# Tuning a nanobody against bacterial thioredoxin

The surface this nanobody covers on bacterial thioredoxin centres on the active-site WCGPC motif and its exposed tryptophan. It also takes in the start of the following helix, the end of a strand and several nearby loops, which offer both nonpolar side chains and backbone hydrogen-bonding groups. All structures and binding effects here are predicted from computer models, not measured.

Target sequence: MASPLIVTLTQQNFEQEVLKSSTPILVDFWATWCGPCKMIAPLLDELAQEYEGRVRIGKVDVDQESQLAVQYGVQAIPTLLLFKDGQVIGQLVGAKGKRDIQALMDRALS

Starting nanobody: QVQLQESGGGLVQAGGSLRLSCTTSGFISIDYSISWFRQAPGEEREFVGAIDWSGSSTDYADSVKGRFTISRDNAKNTFYLQMNSLKTEDTAVYYCARLRWSGYMIYLGVWGQGTQVTVSS

Predicted structure:
């Protein structure tokens, strides 16, 4: 159901796919049982297509990757962290509208 | 620091009953709920049900409605999951968790380590 453009992120691939990525990446921390997370999932599918080649989107399932959530201080889901050049440059916490997520992703393009 | 401990798991025949307990060792604010989840091998973690701190509001997954009941012991920091009419499909590790629900987000909290429930045919 998720767009094929969205990267599944795990402890094993996070360094390569996020920290060493030459392309900025928006990372969605989520869980399968999280209603608000499901509310934004279709928006992320749309944005992955709209930002193809400019800002990537990846997802971390916090049930499977609890160490990543702890490492980045994620205390609520959904949390979107924007990475550029291996550093977090912005975040959104909670289910937000498409315009808010677009504004976050655009920070990586300035 | 809040800690959660599940207990009461075990082997039970289909059609039987089992009561799980979730005991807290620390303060839980009134904005948090106690939720029960389960996970069978190779499957995603599934919501079972939740009860708010006051005990006045409960919610259940469709798969367990009418068979499972969540309650709280007001004299103790203990929450219960009463499981009746158990089916083999209920076999899983059961977890309790402290979560806070705000309409647009869920605050991640504390999880217990789980207790195994096995329902034999």
């Amino acid at each position: 159901m998720a767009s094929p453009l969205i990267v599944t992120l795990t402890q094993q691939n996070f360094e390569q796919e996020v920290l060493k990525s030459s392309t900025p990446i928006l990372v969605d921390f989520w869980a399968t049982w999280c209603g608000p997370c499901k509310m934004i999932a279709p928006l992320l599918d749309e944005l992955a297509q709209e930002y193809e080649g400019r800002v990537r989107i990846g997802k971390v399932d916090v049930d499977q990757e609890s160490q990543l959530a702890v490492q980045y201080g994620v205390q609520a889901i959904p949390t979107l962290l924007l990475f550029k050049d291996g550093q977090v440059i912005g975040q959104l916490v909670g289910a937000k509208g498409k315009r808010d997520i677009q504004a976050l992703m655009d920070r990586a393009l300035s | 620091q809040v800690q959660l401990q599940e207990s009461g798991g075990g082997l039970v025949q289909a059609g039987g009953s089992l009561r799980l307990s979730c005991t807290t060792s620390g303060f839980i604010s009134i904005d948090y709920s106690i939720s029960w989840f389960r996970q069978a091998p190779g499957e995603e973690r599934e919501f079972v049900g939740a009860i708010d701190w006051s005990g006045s509001s409960t919610d259940y997954a469709d798969s367990v409605k009418g068979r499972f009941t969540i309650s709280r012991d007001n004299a103790k920091n203990t929450f219960y999951l009463q499981m009746n009419s158990l089916k083999t499909e209920d076999t899983a590790v059961y977890y309790c968790a402290r979560l806070r629900w705000s309409g647009y987000m869920i605050y991640l909290g504390v999880w217990g380590q789980g207790t195994q429930v096995t329902v034999s045919s």

Numbering is sequential along each chain, not by an antibody scheme. In the starting model, the binder's F37, L99, I106 and W111 gather around target W33. Binder E44 rests against target T32, and binder R45 forms a salt bridge with target D63. In CDR3, residues 104, 106 and 108 make backbone hydrogen bonds to target A95, I77 and Q75, respectively.

Each variant is built on the best design so far, called the template, and compared with it.

## 1. I106→L

Binder I106 lies against target W33, C34 and P36 while its backbone pairs with I77. On a quick pass, I106→L seems to hurt predicted binding badly.

No reliable binding pose emerges, so there are no new contacts to read. Leucine has the same volume but branches one carbon farther out, which suggests that this spot is sensitive to shape. The template keeps I106.

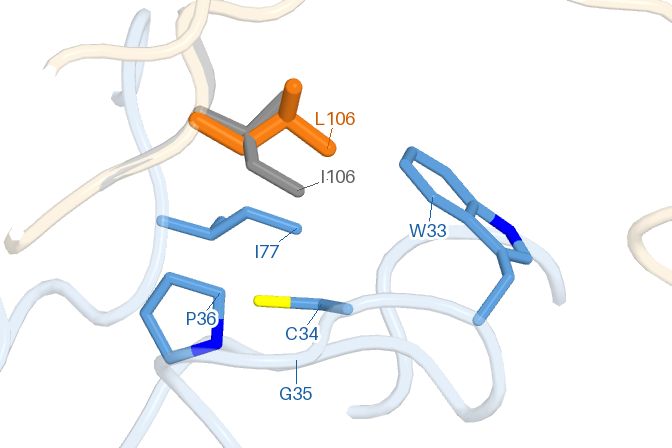
I106→L, with the old side chain in gray, the new one in orange, and target W33, C34, G35, P36 and I77 in blue. Only one of the repeated predictions is pictured each time, with dashes for its possible hydrogen bonds; the discussion ignores those that don't recur across predictions.

## 2. M105→Y

Next door in CDR3, M105 contacts target V93 and G94. The M105→Y variant's predicted binding falls far below the template's.

The model cannot place this binder with confidence. A rigid, hydroxyl-tipped ring may be hard to fit where flexible methionine lies close to the target backbone. M105 stays.

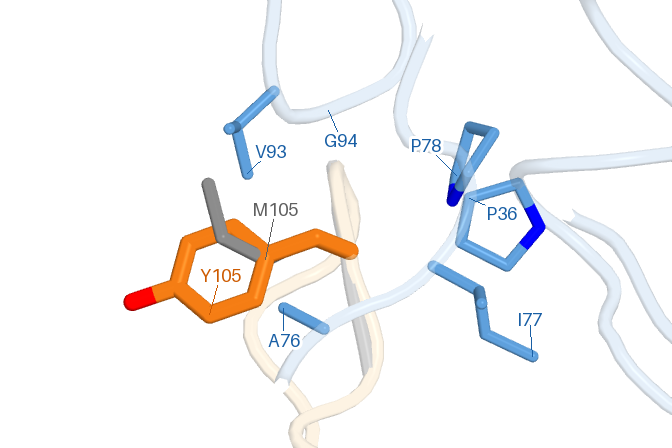
M105→Y, with target residues including A76, P78, V93 and G94.

## 3. Y104→T

CDR3 residue Y104 meets target A95 through a backbone hydrogen bond. The computed outcome of Y104→T is essentially no change in engagement.

Threonine keeps that bond and adds contact with target G94 and A95. The main chain probably does the useful work here, and it is common to both residues. The template retains Y104.

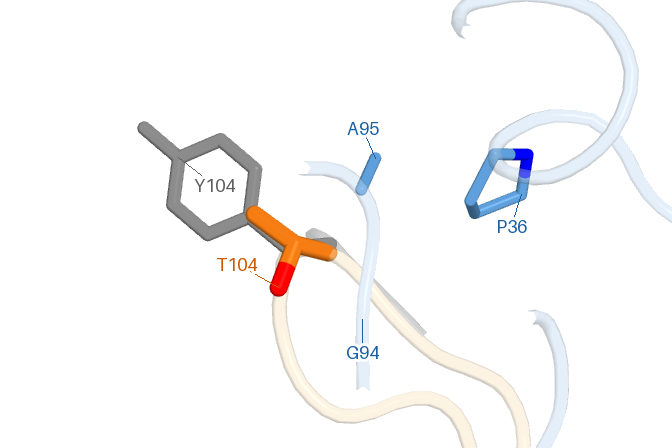
Y104→T beside target P36, G94 and A95.

## 4. M105→D

This substitution puts aspartate in place of the methionine facing target V93 and G94. Relative to the template, M105→D greatly weakens the predicted association.

The complex has no dependable model. A plausible cause is the cost of stripping water from a carboxylate in a largely nonpolar patch. The substitution is dropped.

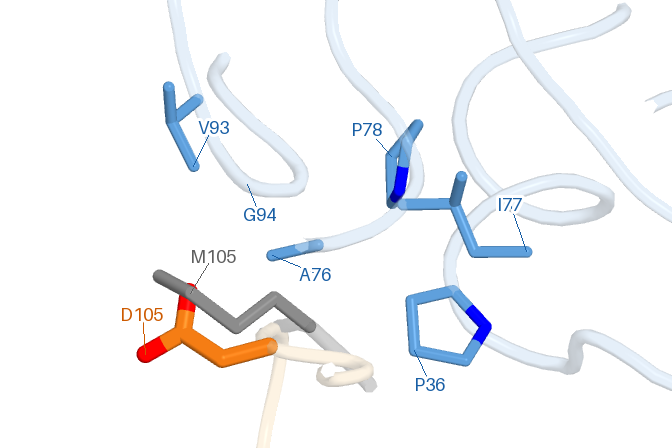
M105→D, with target residues including P36, I77, V93 and G94.

## 5. L108→T

L108 in CDR3 sits against target Q75 and I77 and pairs with the Q75 backbone. L108→T is predicted to make a much looser binder than the template.

No convincing docked arrangement results. Threonine is shorter and more polar, so it probably cannot supply leucine's nonpolar contact with target I77. L108 is kept.

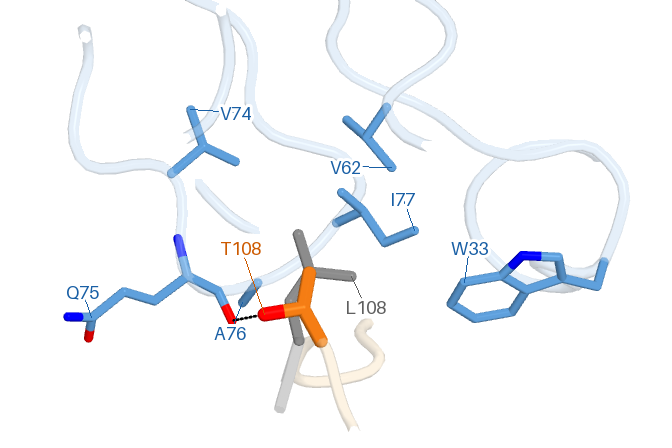
L108→T among target W33, V62, V74, Q75, A76 and I77.

## 6. I106→V

Here the isoleucine touching target W33, C34 and P36 loses one carbon. The binder bearing I106→V is expected to stick better than the template.

Valine keeps the contact with target W33 and the backbone bond to I77, but no longer presses on C34 or P36. It preserves isoleucine's β-branch, which leucine lacks, and its smaller size may let the paired backbones settle more comfortably. This variant becomes the template.

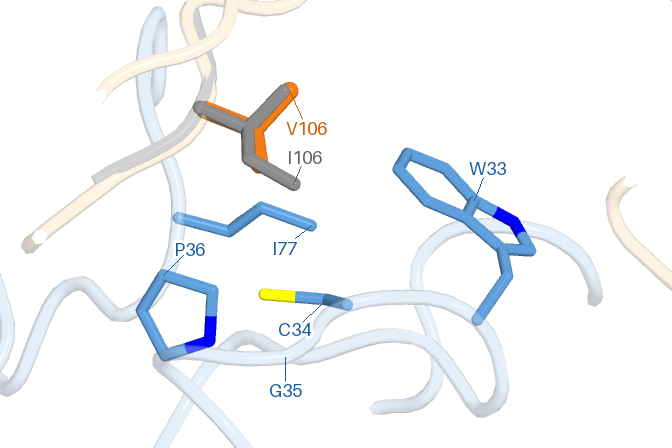
I106→V beside target W33, C34, G35, P36 and I77.

## 7. V106→W

The newly installed V106 contacts target W33 and hydrogen-bonds to the I77 backbone. A first look at V106→W shows a severe drop in predicted binding.

The binder's position becomes uncertain. The likely problem is that an indole is too bulky for a site where the two backbones must approach closely. V106 remains.

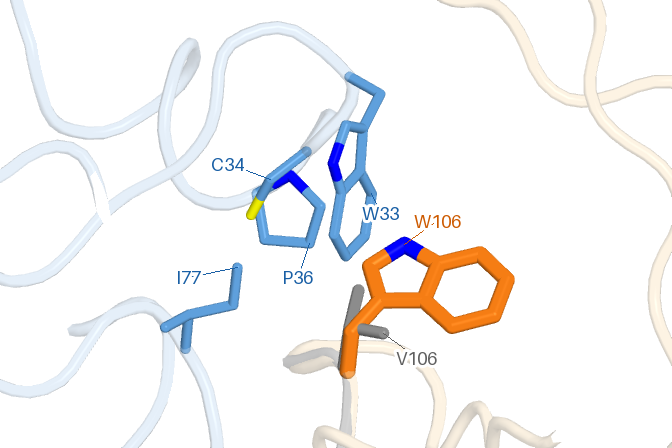
V106→W with target W33, C34, P36 and I77.

## 8. S102→L and G103→P

These CDR3 residues lie at the interface rim, where S102 grazes target P36 and G103 grazes P36 and M39. With S102→L and G103→P together, predicted binding outperforms the template.

The new residues make the same faint contacts, but binder Y104 now rests on target M39 and A95. Proline restricts the backbone and might hold the loop in a favorable shape, although neither substitution is tested alone here and the credit belongs to the pair. Both enter the template.

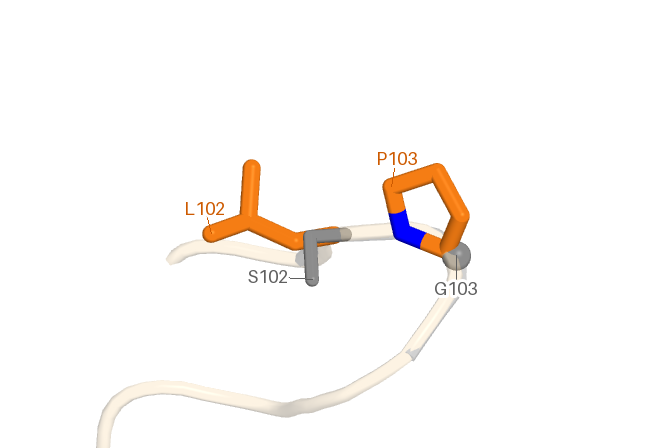
S102→L and G103→P, with no target residue near enough to be drawn.

## 9. V106→W

Tryptophan now goes into the template carrying L102 and P103, where V106 still touches target W33 and pairs with I77. The computed outcome of V106→W is a large loss of engagement.

Again the model finds no trustworthy pose. The altered loop apparently makes no extra room for a large ring, and valine stays.

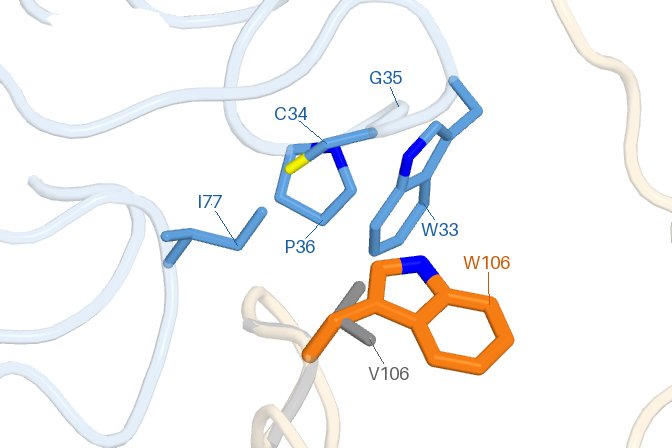
V106→W with target W33, C34, G35, P36 and I77.

## 10. D31→S

Binder D31 belongs to CDR1 and has no consistent contact with the target. Relative to the template, D31→S leaves the modelled association about where it was.

Serine makes no lasting contact either, so the lost charge is probably too far from the interface to matter. The template keeps D31.

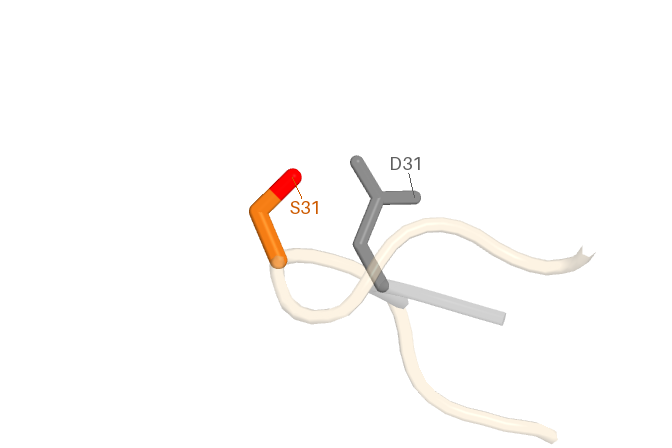
D31→S, with no target residue within drawing range.

## 11. Y104→D

In the current template, the Y104 ring lies on target M39 and A95, and its backbone bonds to A95. Y104→D is predicted to make the binder neither tighter nor looser.

Aspartate gives up the packing but holds the hydrogen bond, supporting the idea that this position works through its main chain. A charge may be acceptable here, unlike at 105, because it can stay in water. Y104 is retained.

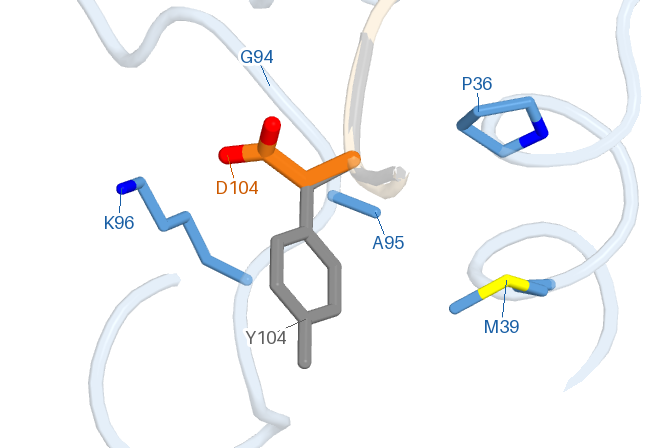
Y104→D near target P36, M39, G94, A95 and K96.

## 12. L102→V and M105→F

Binder L102 only brushes target P36, whereas M105 sits against V93 and G94. The binder bearing L102→V and M105→F is expected to stick less well than the template.

V102 has no stable target contact, and F105 keeps G94 but trades V93 for A76. A poorly fitting ring at 105 would agree with the tyrosine result, though the two substitutions cannot be separated. Neither is adopted.

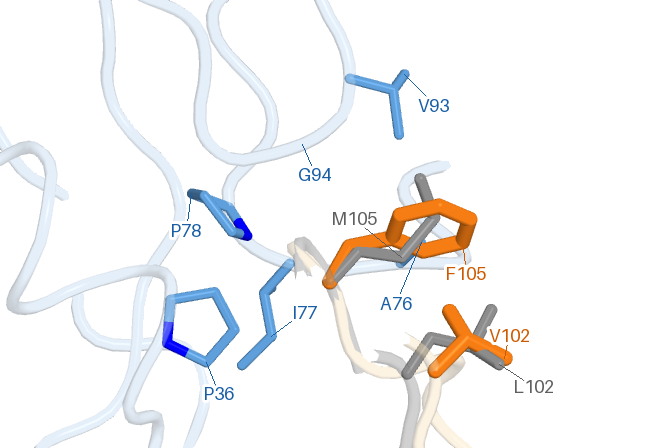
L102→V and M105→F, with target residues including P36, A76, V93 and G94.

## 13. P103→V

Binder P103 makes glancing contact with target P36 and M39. On a quick pass, P103→V seems binding-neutral in the model.

Valine skims the same two residues. Proline's ring therefore looks dispensable, and if loop stiffness matters, valine may also suffice, being more restricted than glycine. The template keeps P103.

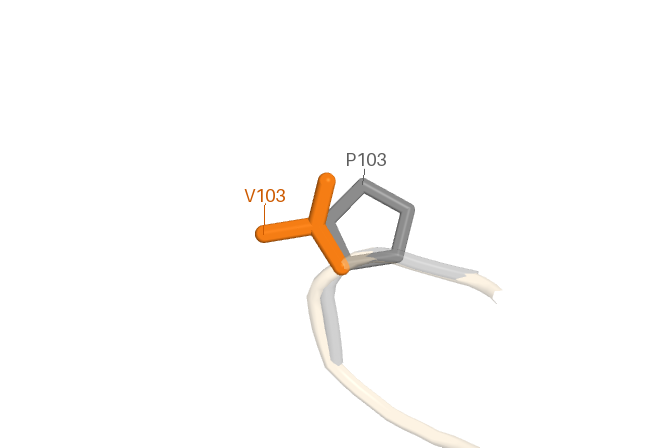
P103→V, with no target residue close enough to appear.

## 14. Y107→I

Y107 sits between two of CDR3's backbone-bonded residues and leans on target A76. The Y107→I variant's predicted binding surpasses the template's.

Isoleucine touches target Q75 and A76 only lightly, so the contacts do not explain the gain. One possibility is that a β-branched residue favors the extended backbone that its neighbors use for hydrogen bonding. I107 joins the template.

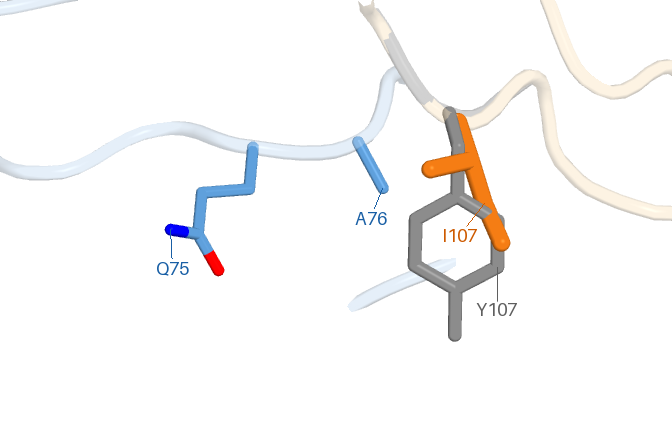
Y107→I beside target Q75 and A76.

## 15. M105→V

Valine replaces the methionine that lies across target V93 and G94. For predicted engagement, M105→V amounts to no real change.

V105 keeps target G94 and loses V93, while binder V106 picks up target P36. These shifts may offset each other. The position seems to accept a nonpolar side chain without a ring, even a short one. M105 stays in the template.

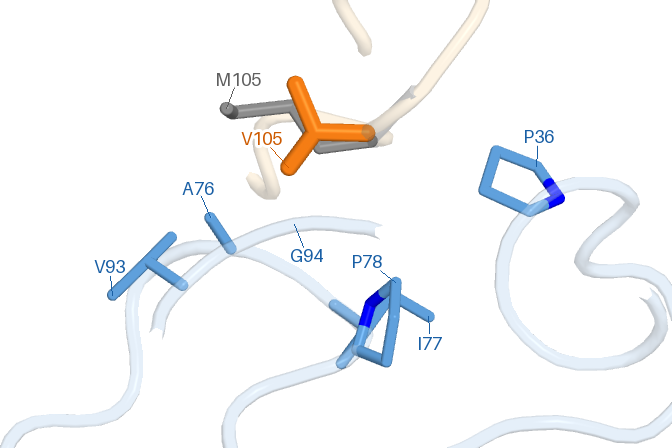
M105→V among target P36, A76, I77, P78, V93 and G94.

## 16. Y104→F

This substitution removes the hydroxyl from the tyrosine that contacts target M39 and A95. Relative to the template, Y104→F does not appreciably alter the computed association.

Phenylalanine preserves both contacts and the backbone bond to A95, so the hydroxyl appears to add little. The template is unchanged.

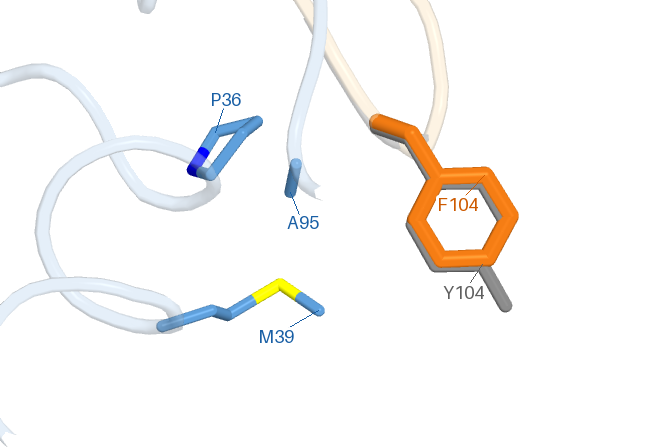
Y104→F with target P36, M39 and A95.

## The final design

The best design is variant 14, which carries S102→L, G103→P, I106→V and Y107→I. It is predicted to bind far better than the starting nanobody, and its interface is modelled with confidence.

Final sequence: QVQLQESGGGLVQAGGSLRLSCTTSGFISIDYSISWFRQAPGEEREFVGAIDWSGSSTDYADSVKGRFTISRDNAKNTFYLQMNSLKTEDTAVYYCARLRWLPYMVILGVWGQGTQVTVSS

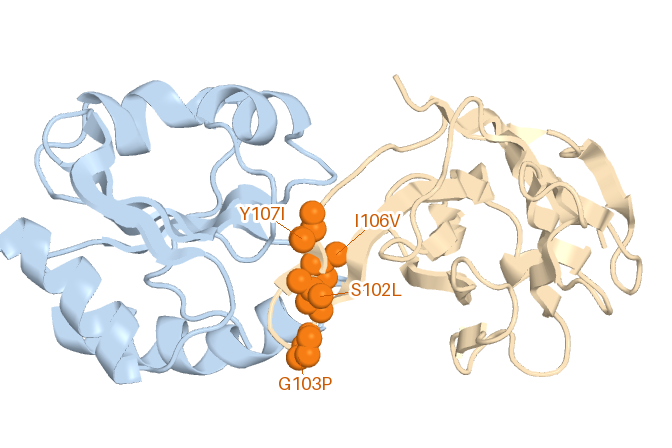
The whole final complex, with the target in pale blue, the binder in pale orange and the side chains that differ from the start as orange spheres.

## What this target wants from a binder

The predictions favor a binder that surrounds target W33 and lays its CDR3 backbone against target Q75, I77 and A95. In the final model, binder F37, R45, L99, W101, V106 and W111 all contact W33. R45 also hydrogen-bonds to target T32 and keeps its salt bridge with D63. Of that group only position 106 is varied, so the others' importance is inferred from structure alone.

Along CDR3, the models prefer a small β-branched residue at 106, with valine ahead of isoleucine. They favor methionine or valine at 105, isoleucine over tyrosine at 107, and leucine over threonine at 108. At the rim, leucine at 102 does well when paired with proline or valine at 103. Position 104 accepts aromatic, polar and acidic side chains, all of which keep its backbone bond.

The choices to avoid, on these predictions, are leucine or tryptophan at 106, aspartate or tyrosine (and possibly phenylalanine) at 105, and a short polar residue such as threonine at 108.